Interviewer: The target is a GyrI-like domain-containing protein from the Terrabacteria group: MKAEFQISDPVRVHLKDTPVMFMRASADSSEAIQQAWARFEAAVGLKGRRFFGSFDNSSREYRVCTELKEADDPRSLGCEAGTLPGGAYLRARLQGEPPAVYDQIPAAVGELLKRSVSDESRPTIEFYRSRNVIDVLLPIS

The starting nanobody is: DVQLVESGGGLVQPGGSLRLSCAASESISSANIFAWYRQGPGEQRELVAVIIYADRTYYADSVKGRFTISRDNAKNMVYLLMSNLRPEDTAVYYCNRNGIPPWGQGTQVTVSS

In silico complex, binder last:
């Protein structure tokens, strides 16, 4: 049994507010989140897009997000418009082969927790930078 | 502020099982990240398991397949089910929200014949 992935040392980063369109997962279980991704990708398409998962602690709401482009019409795609909040985050960069790499997101969270506590007023963010690279972002004060 | 208290440790023979409990002083339904750590004599605290969201988990290689982390928001509990225990699992076990102090007193697990 082998797992091939790498998690970078955490780095403090400052993000700008990012306009997005999104759909909500029906629950925060893995199955509901996977179903939300499938529905969202079918609606918005994969080409030329960057994708984010976000989790709001107070409502326990997982959102599947893509950066809002000028030509997008979220309502026509069954999406809502919103903003991923900016500010200070602690970032761990997870690298590996999909789909196995997705199972390592909690490991990346574990590395972040060694360095800081979460600012629970803002979401935890999963930034799918490329096929093999996920930035896991923990909001911090 | 959520306070966490560990319990359920004890003396067990190799191959045995224990379920550790982590009781929260307040509702945990708003918290998305919990972890179990352990610390053996003279060792640094090491991460054992993480749960994020409802059911996304990670386990250290040394415990994968033998330990299961879970949460029960209705009871304000986080659990670590440990099976097929080995002497090297002997440690004080801590649960934690966010991985940073304050740490609780922990619960001792001792695996020996």
């Amino acid at each position: 049994m082998k797992a091939e992935f790498q998690i970078s040392d955490p780095v403090r980063v400052h993000l700008k507010d990012t306009p997005v369109m999104f759909m909500r997962a029906s629950a925060d279980s893995s199955e509901a989140i996977q179903q939300a991704w499938a529905r969202f990708e079918a609606a918005v398409g994969l080409k030329g897009r960057r994708f984010f998962g976000s989790f709001d602690n107070s409502s326990r709401e997982y959102r599947v997000c893509t950066e809002l482009k000028e030509a997008d019409d979220p309502r026509s795609l069954g999406c809502e418009a919103g903003t991923l909040p900016g500010g200070a985050y602690l970032r761990a960069r997870l690298q590996g082969e999909p789909p196995a790499v997705y199972d390592q997101i909690p490991a990346a969270v574990g590395e972040l927790l060694k360095r800081s506590v979460s600012d629970e007023s803002r979401p935890t963010i999963e930034f799918y930078r490329s096929r093999n690279v996920i930035d896991v972002l923990l909001p911090i004060s | 502020d959520v306070q966490l208290v560990e319990s359920g440790g004890g003396l067990v023979q190799p191959g045995g099982s224990l379920r550790l409990s982590c009781a929260a002083s307040e509702s945990i339904s708003s918290a998305n990240i919990f972890a179990w750590y352990r610390q053996g004599p003279g060792e640094q605290r090491e991460l054992v398991a993480v749960i994020i969201y409802a059911d996304r988990t990670y386990y250290a290689d040394s415990v994968k397949g033998r330990f299961t982390i879970s949460r029960d928001n209705a009871k304000n509990m986080v659990y670590l089910l440990m099976s097929n225990l080995r002497p090297e699992d002997t440690a004080v076990y801590y649960c934690n929200r966010n991985g940073i102090p304050p740490w609780g007193q922990g619960t001792q697990v001792t695996v020996s014949s």

Every structure and binding verdict here comes from computation, not experiment.

With residues numbered sequentially along each chain, what happens when the binder has tyrosine in place of Ser30, valine in place of Ile33 and phenylalanine in place of Ile52?

Designer: Predicted affinity decreases sharply, and no reliable pose emerges. The original isoleucines cover a helix patch formed by target Pro106, Val109 and Leu113. Resizing them may spoil that fit, but no single swap can be blamed.

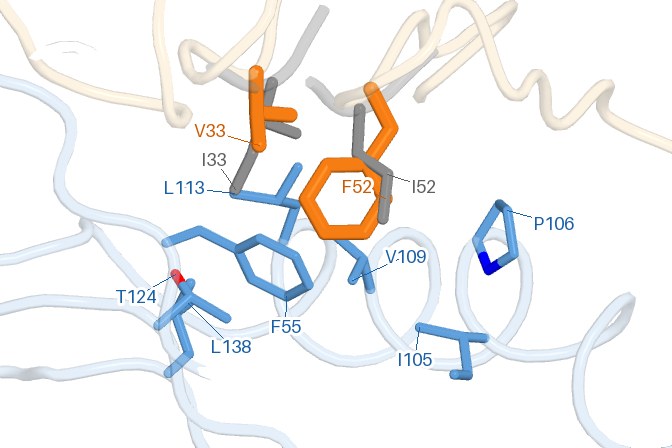
Phenylalanine in place of Ile52 and valine in place of Ile33, with old side chains gray, new ones orange and target residues, including Pro106, Val109 and Leu113, blue. Each close-up shows one of several predicted models, with close polar atoms joined by dashes; the text counts only contacts that most of the models share.

Interviewer: What about aspartate in place of Tyr53, in CDR2?

Designer: This variant is expected to be a much weaker binder and cannot be placed with confidence. The tyrosine lies against target Asp28, Phe55 and Tyr62 and hydrogen-bonds to target Glu126. Aspartate removes the ring and probably faces repulsion from those acids.

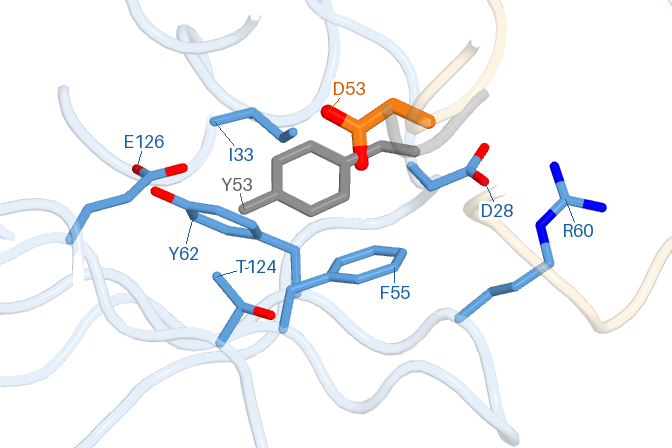
Aspartate in place of Tyr53, with target Asp28, Phe55, Tyr62 and Glu126.

Interviewer: And isoleucine in place of Ala31, in CDR1?

Designer: Predicted affinity increases, so this becomes the parent sequence. The alanine's backbone hydrogen bond to target Arg60 disappears, and isoleucine only grazes target Glu120, which binder Ile100 now contacts. These changes don't clearly explain the gain.

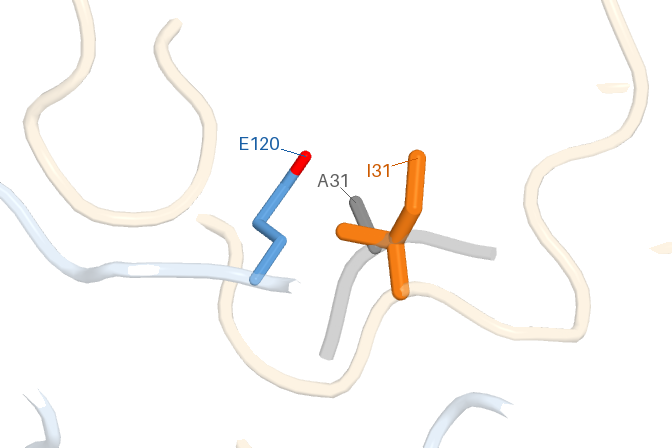
Isoleucine in place of Ala31, with target Glu120.

Interviewer: How does tyrosine in place of the neighbouring Asn32 fare?

Designer: It is predicted to destabilize the complex greatly. Tyrosine keeps the contacts with target Phe55 and Thr124 and adds target Asn57, Val109 and Leu113. However, the pose shifts, binder Leu47 leaves the target helix, and binder Arg97 loses its salt bridge to target Glu120. The ring may be too bulky here.

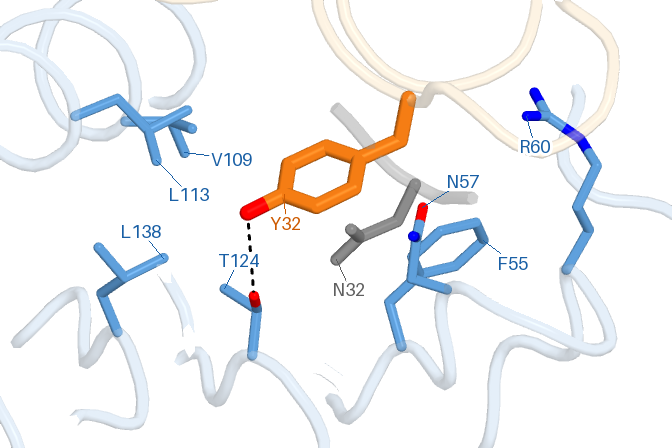
Tyrosine in place of Asn32, with target Phe55, Val109, Leu113 and Thr124.

Interviewer: Suppose the binder takes alanine in place of Ser29, phenylalanine in place of Ile52 and aspartate in place of Thr57.

Designer: Predicted affinity decreases steeply, leaving no trustworthy pose. In the parent sequence, the serine hydrogen-bonds to target Arg60, the isoleucine rests on target Pro106 and Val109, and the threonine is peripheral. Both variants with Phe52 fare badly, which suggests crowding, though neither isolates it.

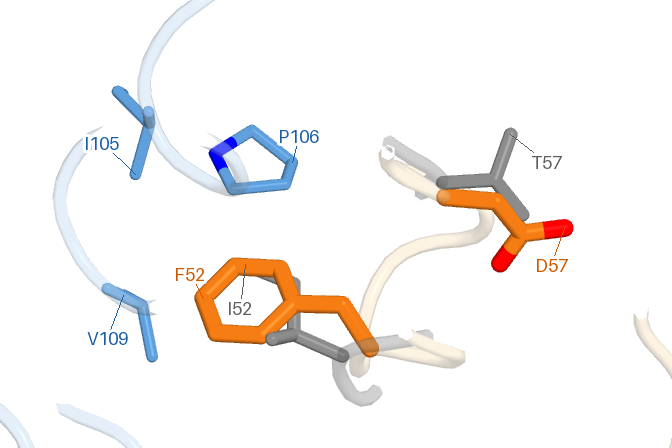
Phenylalanine in place of Ile52 and aspartate in place of Thr57, with target Ile105, Pro106 and Val109.

Interviewer: What does histidine in place of Arg56 do in CDR2?

Designer: The variant is expected to be a weaker binder. Histidine hydrogen-bonds to target Ser30 and touches target Pro106, but arginine's salt bridge with target Glu126 is gone. A shorter, mostly neutral side chain apparently cannot make up for it.

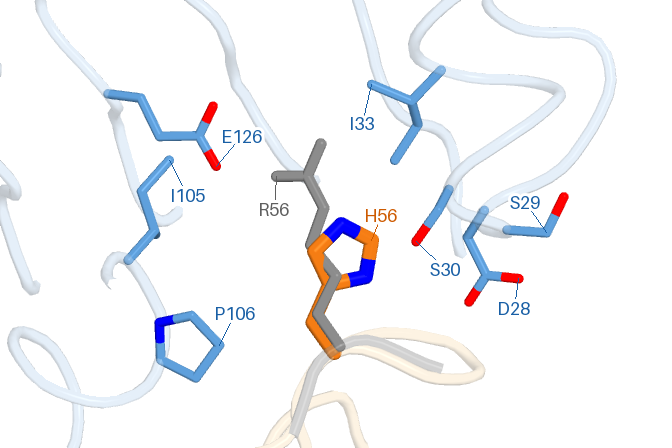
Histidine in place of Arg56, with target Ser30, Pro106 and Glu126.

Interviewer: And in CDR3, alanine in place of Asn98?

Designer: That swap is predicted to destabilize the complex. Asparagine pairs its backbone with that of target Ser118 and hydrogen-bonds to target Glu120. Alanine loses both links, probably loosening the hold on this target loop.

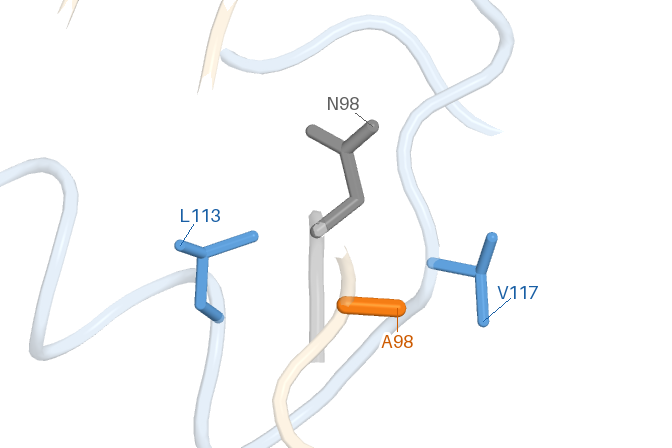
Alanine in place of Asn98, with the old binder overlaid on the new pose beside target Leu113 and Val117.

Interviewer: What comes of asparagine in place of Gly99, next door?

Designer: Predicted affinity increases, and the swap joins Ile31 in the parent sequence. Glycine hardly reaches the target, whereas asparagine hydrogen-bonds to the backbone of target Leu113 and, through its own backbone, to target Ser116. That seems to outweigh binder Asn98 losing its backbone pairing.

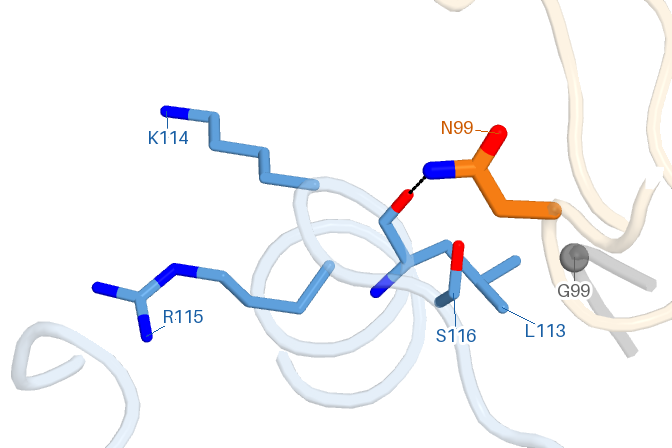
Asparagine in place of Gly99, with target Leu113 and Ser116.

Interviewer: How about glycine in place of each of binder Ser30, Asn98 and Ile100?

Designer: Together they are predicted to stabilize the complex, and all three enter the parent sequence. Binder position 30 trades contact with target Arg60 for a backbone hydrogen bond to target Asp28, while binder Glu26, Ser27 and Ile31 engage that arginine. Binder position 98 trades its bond to target Glu120 for backbone pairing with target Ser118, which binder position 100 releases. Glycine's flexibility may let both loops settle, but the credit is shared.

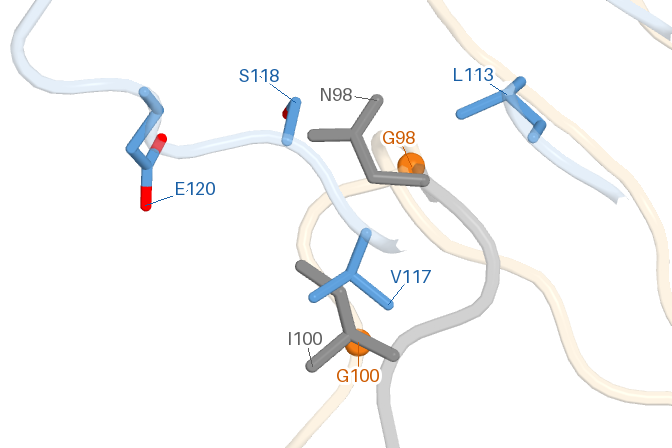
Glycine in place of Asn98 and Ile100, with target Val117, Ser118 and Glu120.

Interviewer: Back in CDR2, what about phenylalanine in place of Tyr53?

Designer: Predicted affinity decreases. The ring still sits against target Ile33, Phe55 and Tyr62, but without the hydroxyl it cannot hydrogen-bond to target Glu126. Binder Asn32 also loses its bond to target Thr124. This site appears to reward a ring carrying a hydrogen-bond donor.

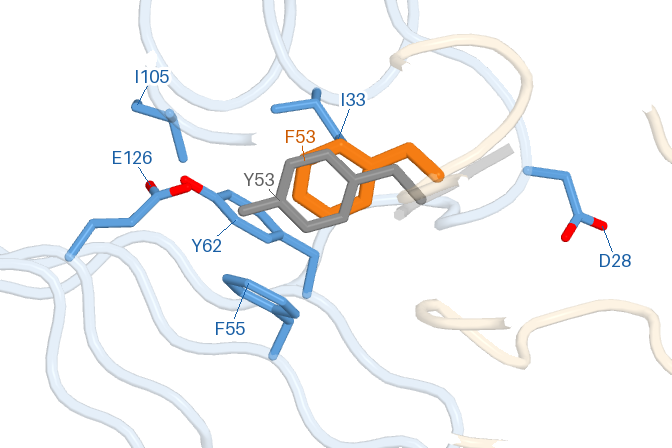
Phenylalanine in place of Tyr53, with target Ile33, Phe55, Tyr62 and Glu126.

Interviewer: And lysine in place of Gly30, in CDR1?

Designer: That is expected to be a far weaker binder. Lysine leans on target Ser58, glycine's backbone bond to target Asp28 vanishes, and binder Glu26, Ser27 and Ile31 all let go of target Arg60. A long, positive side chain near that arginine plausibly rearranges the loop.

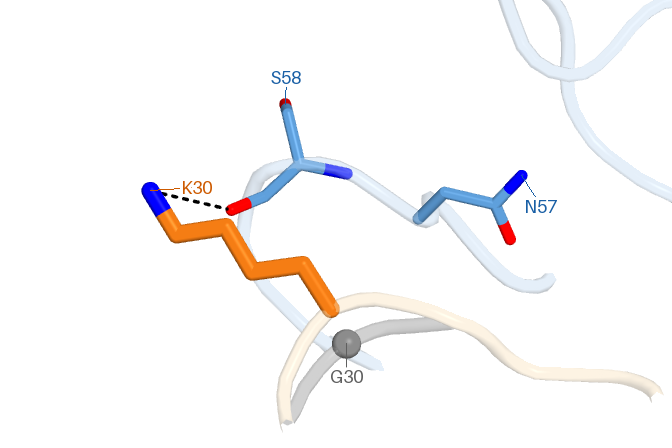
Lysine in place of Gly30, with the old binder overlaid on the new pose beside target Asn57 and Ser58.

Interviewer: What happens with methionine in place of Glu26, in the same loop?

Designer: Predicted affinity is essentially unchanged, so the parent sequence stays. Glutamate's salt bridge to target Arg60 gives way to a faint touch, while binder Ile31 gains contact with target Asn57. The bridge may contribute little.

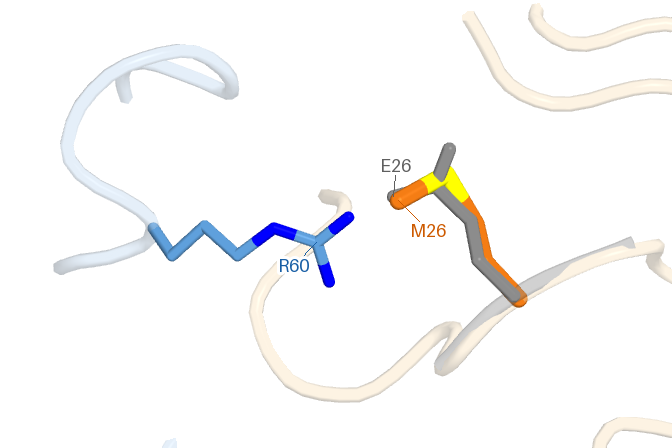
Methionine in place of Glu26, with target Arg60.

Interviewer: Take a binder with arginine in place of Asn32, valine in place of Ala54 and glutamine in place of Asp55.

Designer: The combination is predicted to destabilize the complex severely. Arginine forms a salt bridge with target Glu126 but drops asparagine's bonds to target Asn57 and Thr124, and binder Tyr53 loses its bond to that glutamate. Binder positions 54 and 55 also detach from target Asp28 and Ser30. Any of these losses could matter.

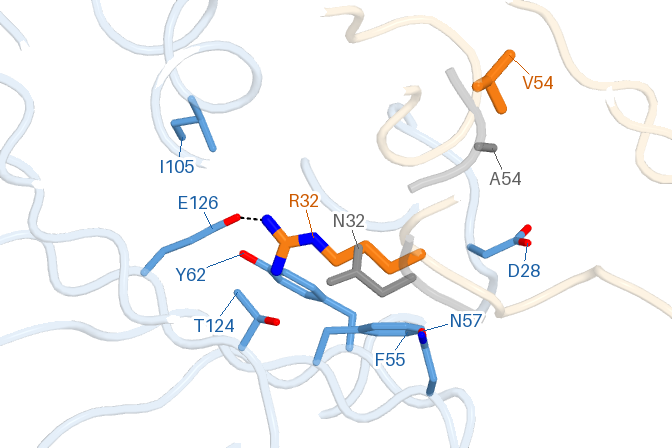
Arginine in place of Asn32 and valine in place of Ala54, with target Asp28, Phe55, Thr124 and Glu126.

Interviewer: What if the binder has serine in place of Gly30, glycine in place of Ala54 and asparagine in place of Gly98?

Designer: Predicted affinity decreases. Binder Asn98 keeps the backbone pairing with target Ser118, and binder Gly54 bonds to the backbone of target Asp28, where alanine rested. But binder Ser30 turns from that aspartate to target Arg60, which loses binder Glu26, Ser27 and Ile31. The resemblance to the lysine variant points to position 30 without proving it.

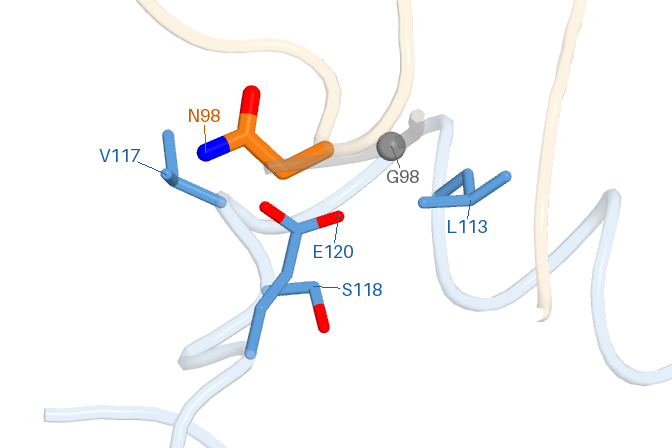
Asparagine in place of Gly98, with target Ser118 and Glu120.

Interviewer: And valine in place of Ile31, in CDR1?

Designer: It is expected to bind about equally well, and the parent sequence keeps isoleucine. The shorter valine only brushes target Arg60, where isoleucine rested, and binder Glu26 loses its salt bridge. A new bond from binder Asn32 to the backbone of target Phe55 may compensate.

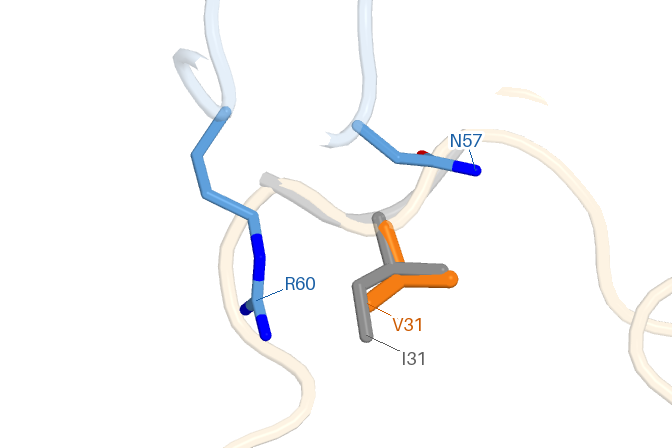
Valine in place of Ile31, with target Asn57 and Arg60.

Interviewer: Which design comes out best overall?

Designer: The one carrying Gly30, Ile31, Gly98, Asn99 and Gly100. It has a confidently modelled interface and is expected to be a much stronger binder than the start: DVQLVESGGGLVQPGGSLRLSCAASESISGINIFAWYRQGPGEQRELVAVIIYADRTYYADSVKGRFTISRDNAKNMVYLLMSNLRPEDTAVYYCNRGNGPPWGQGTQVTVSS

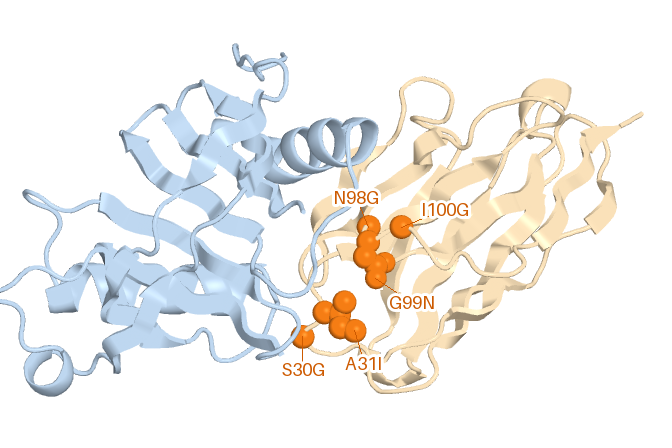
The final complex, with the target pale blue, the binder pale orange and side chains that differ from the start as orange spheres.

Interviewer: So what does this target want from a binder?

Designer: The predictions favor tyrosine at binder position 53, offering its ring to target Phe55 and Tyr62 and its hydroxyl to target Glu126. They also favor a compact, polar asparagine at binder position 32 and arginine over histidine at 56. Binder Leu47, Ile52 and Tyr58 supply hydrophobic surface against the target helix, and binder Arg97 pairs with target Glu120, though none of these is varied alone.

In the binder's loops, the predictions favor isoleucine or valine at 31, asparagine at 99 and glycines at 30, 98 and 100 as a set, while 26 tolerates methionine. They argue against bulky residues at 32, lysine at 30, aspartate or phenylalanine at 53, alanine at 98 and, less certainly, phenylalanine at 52.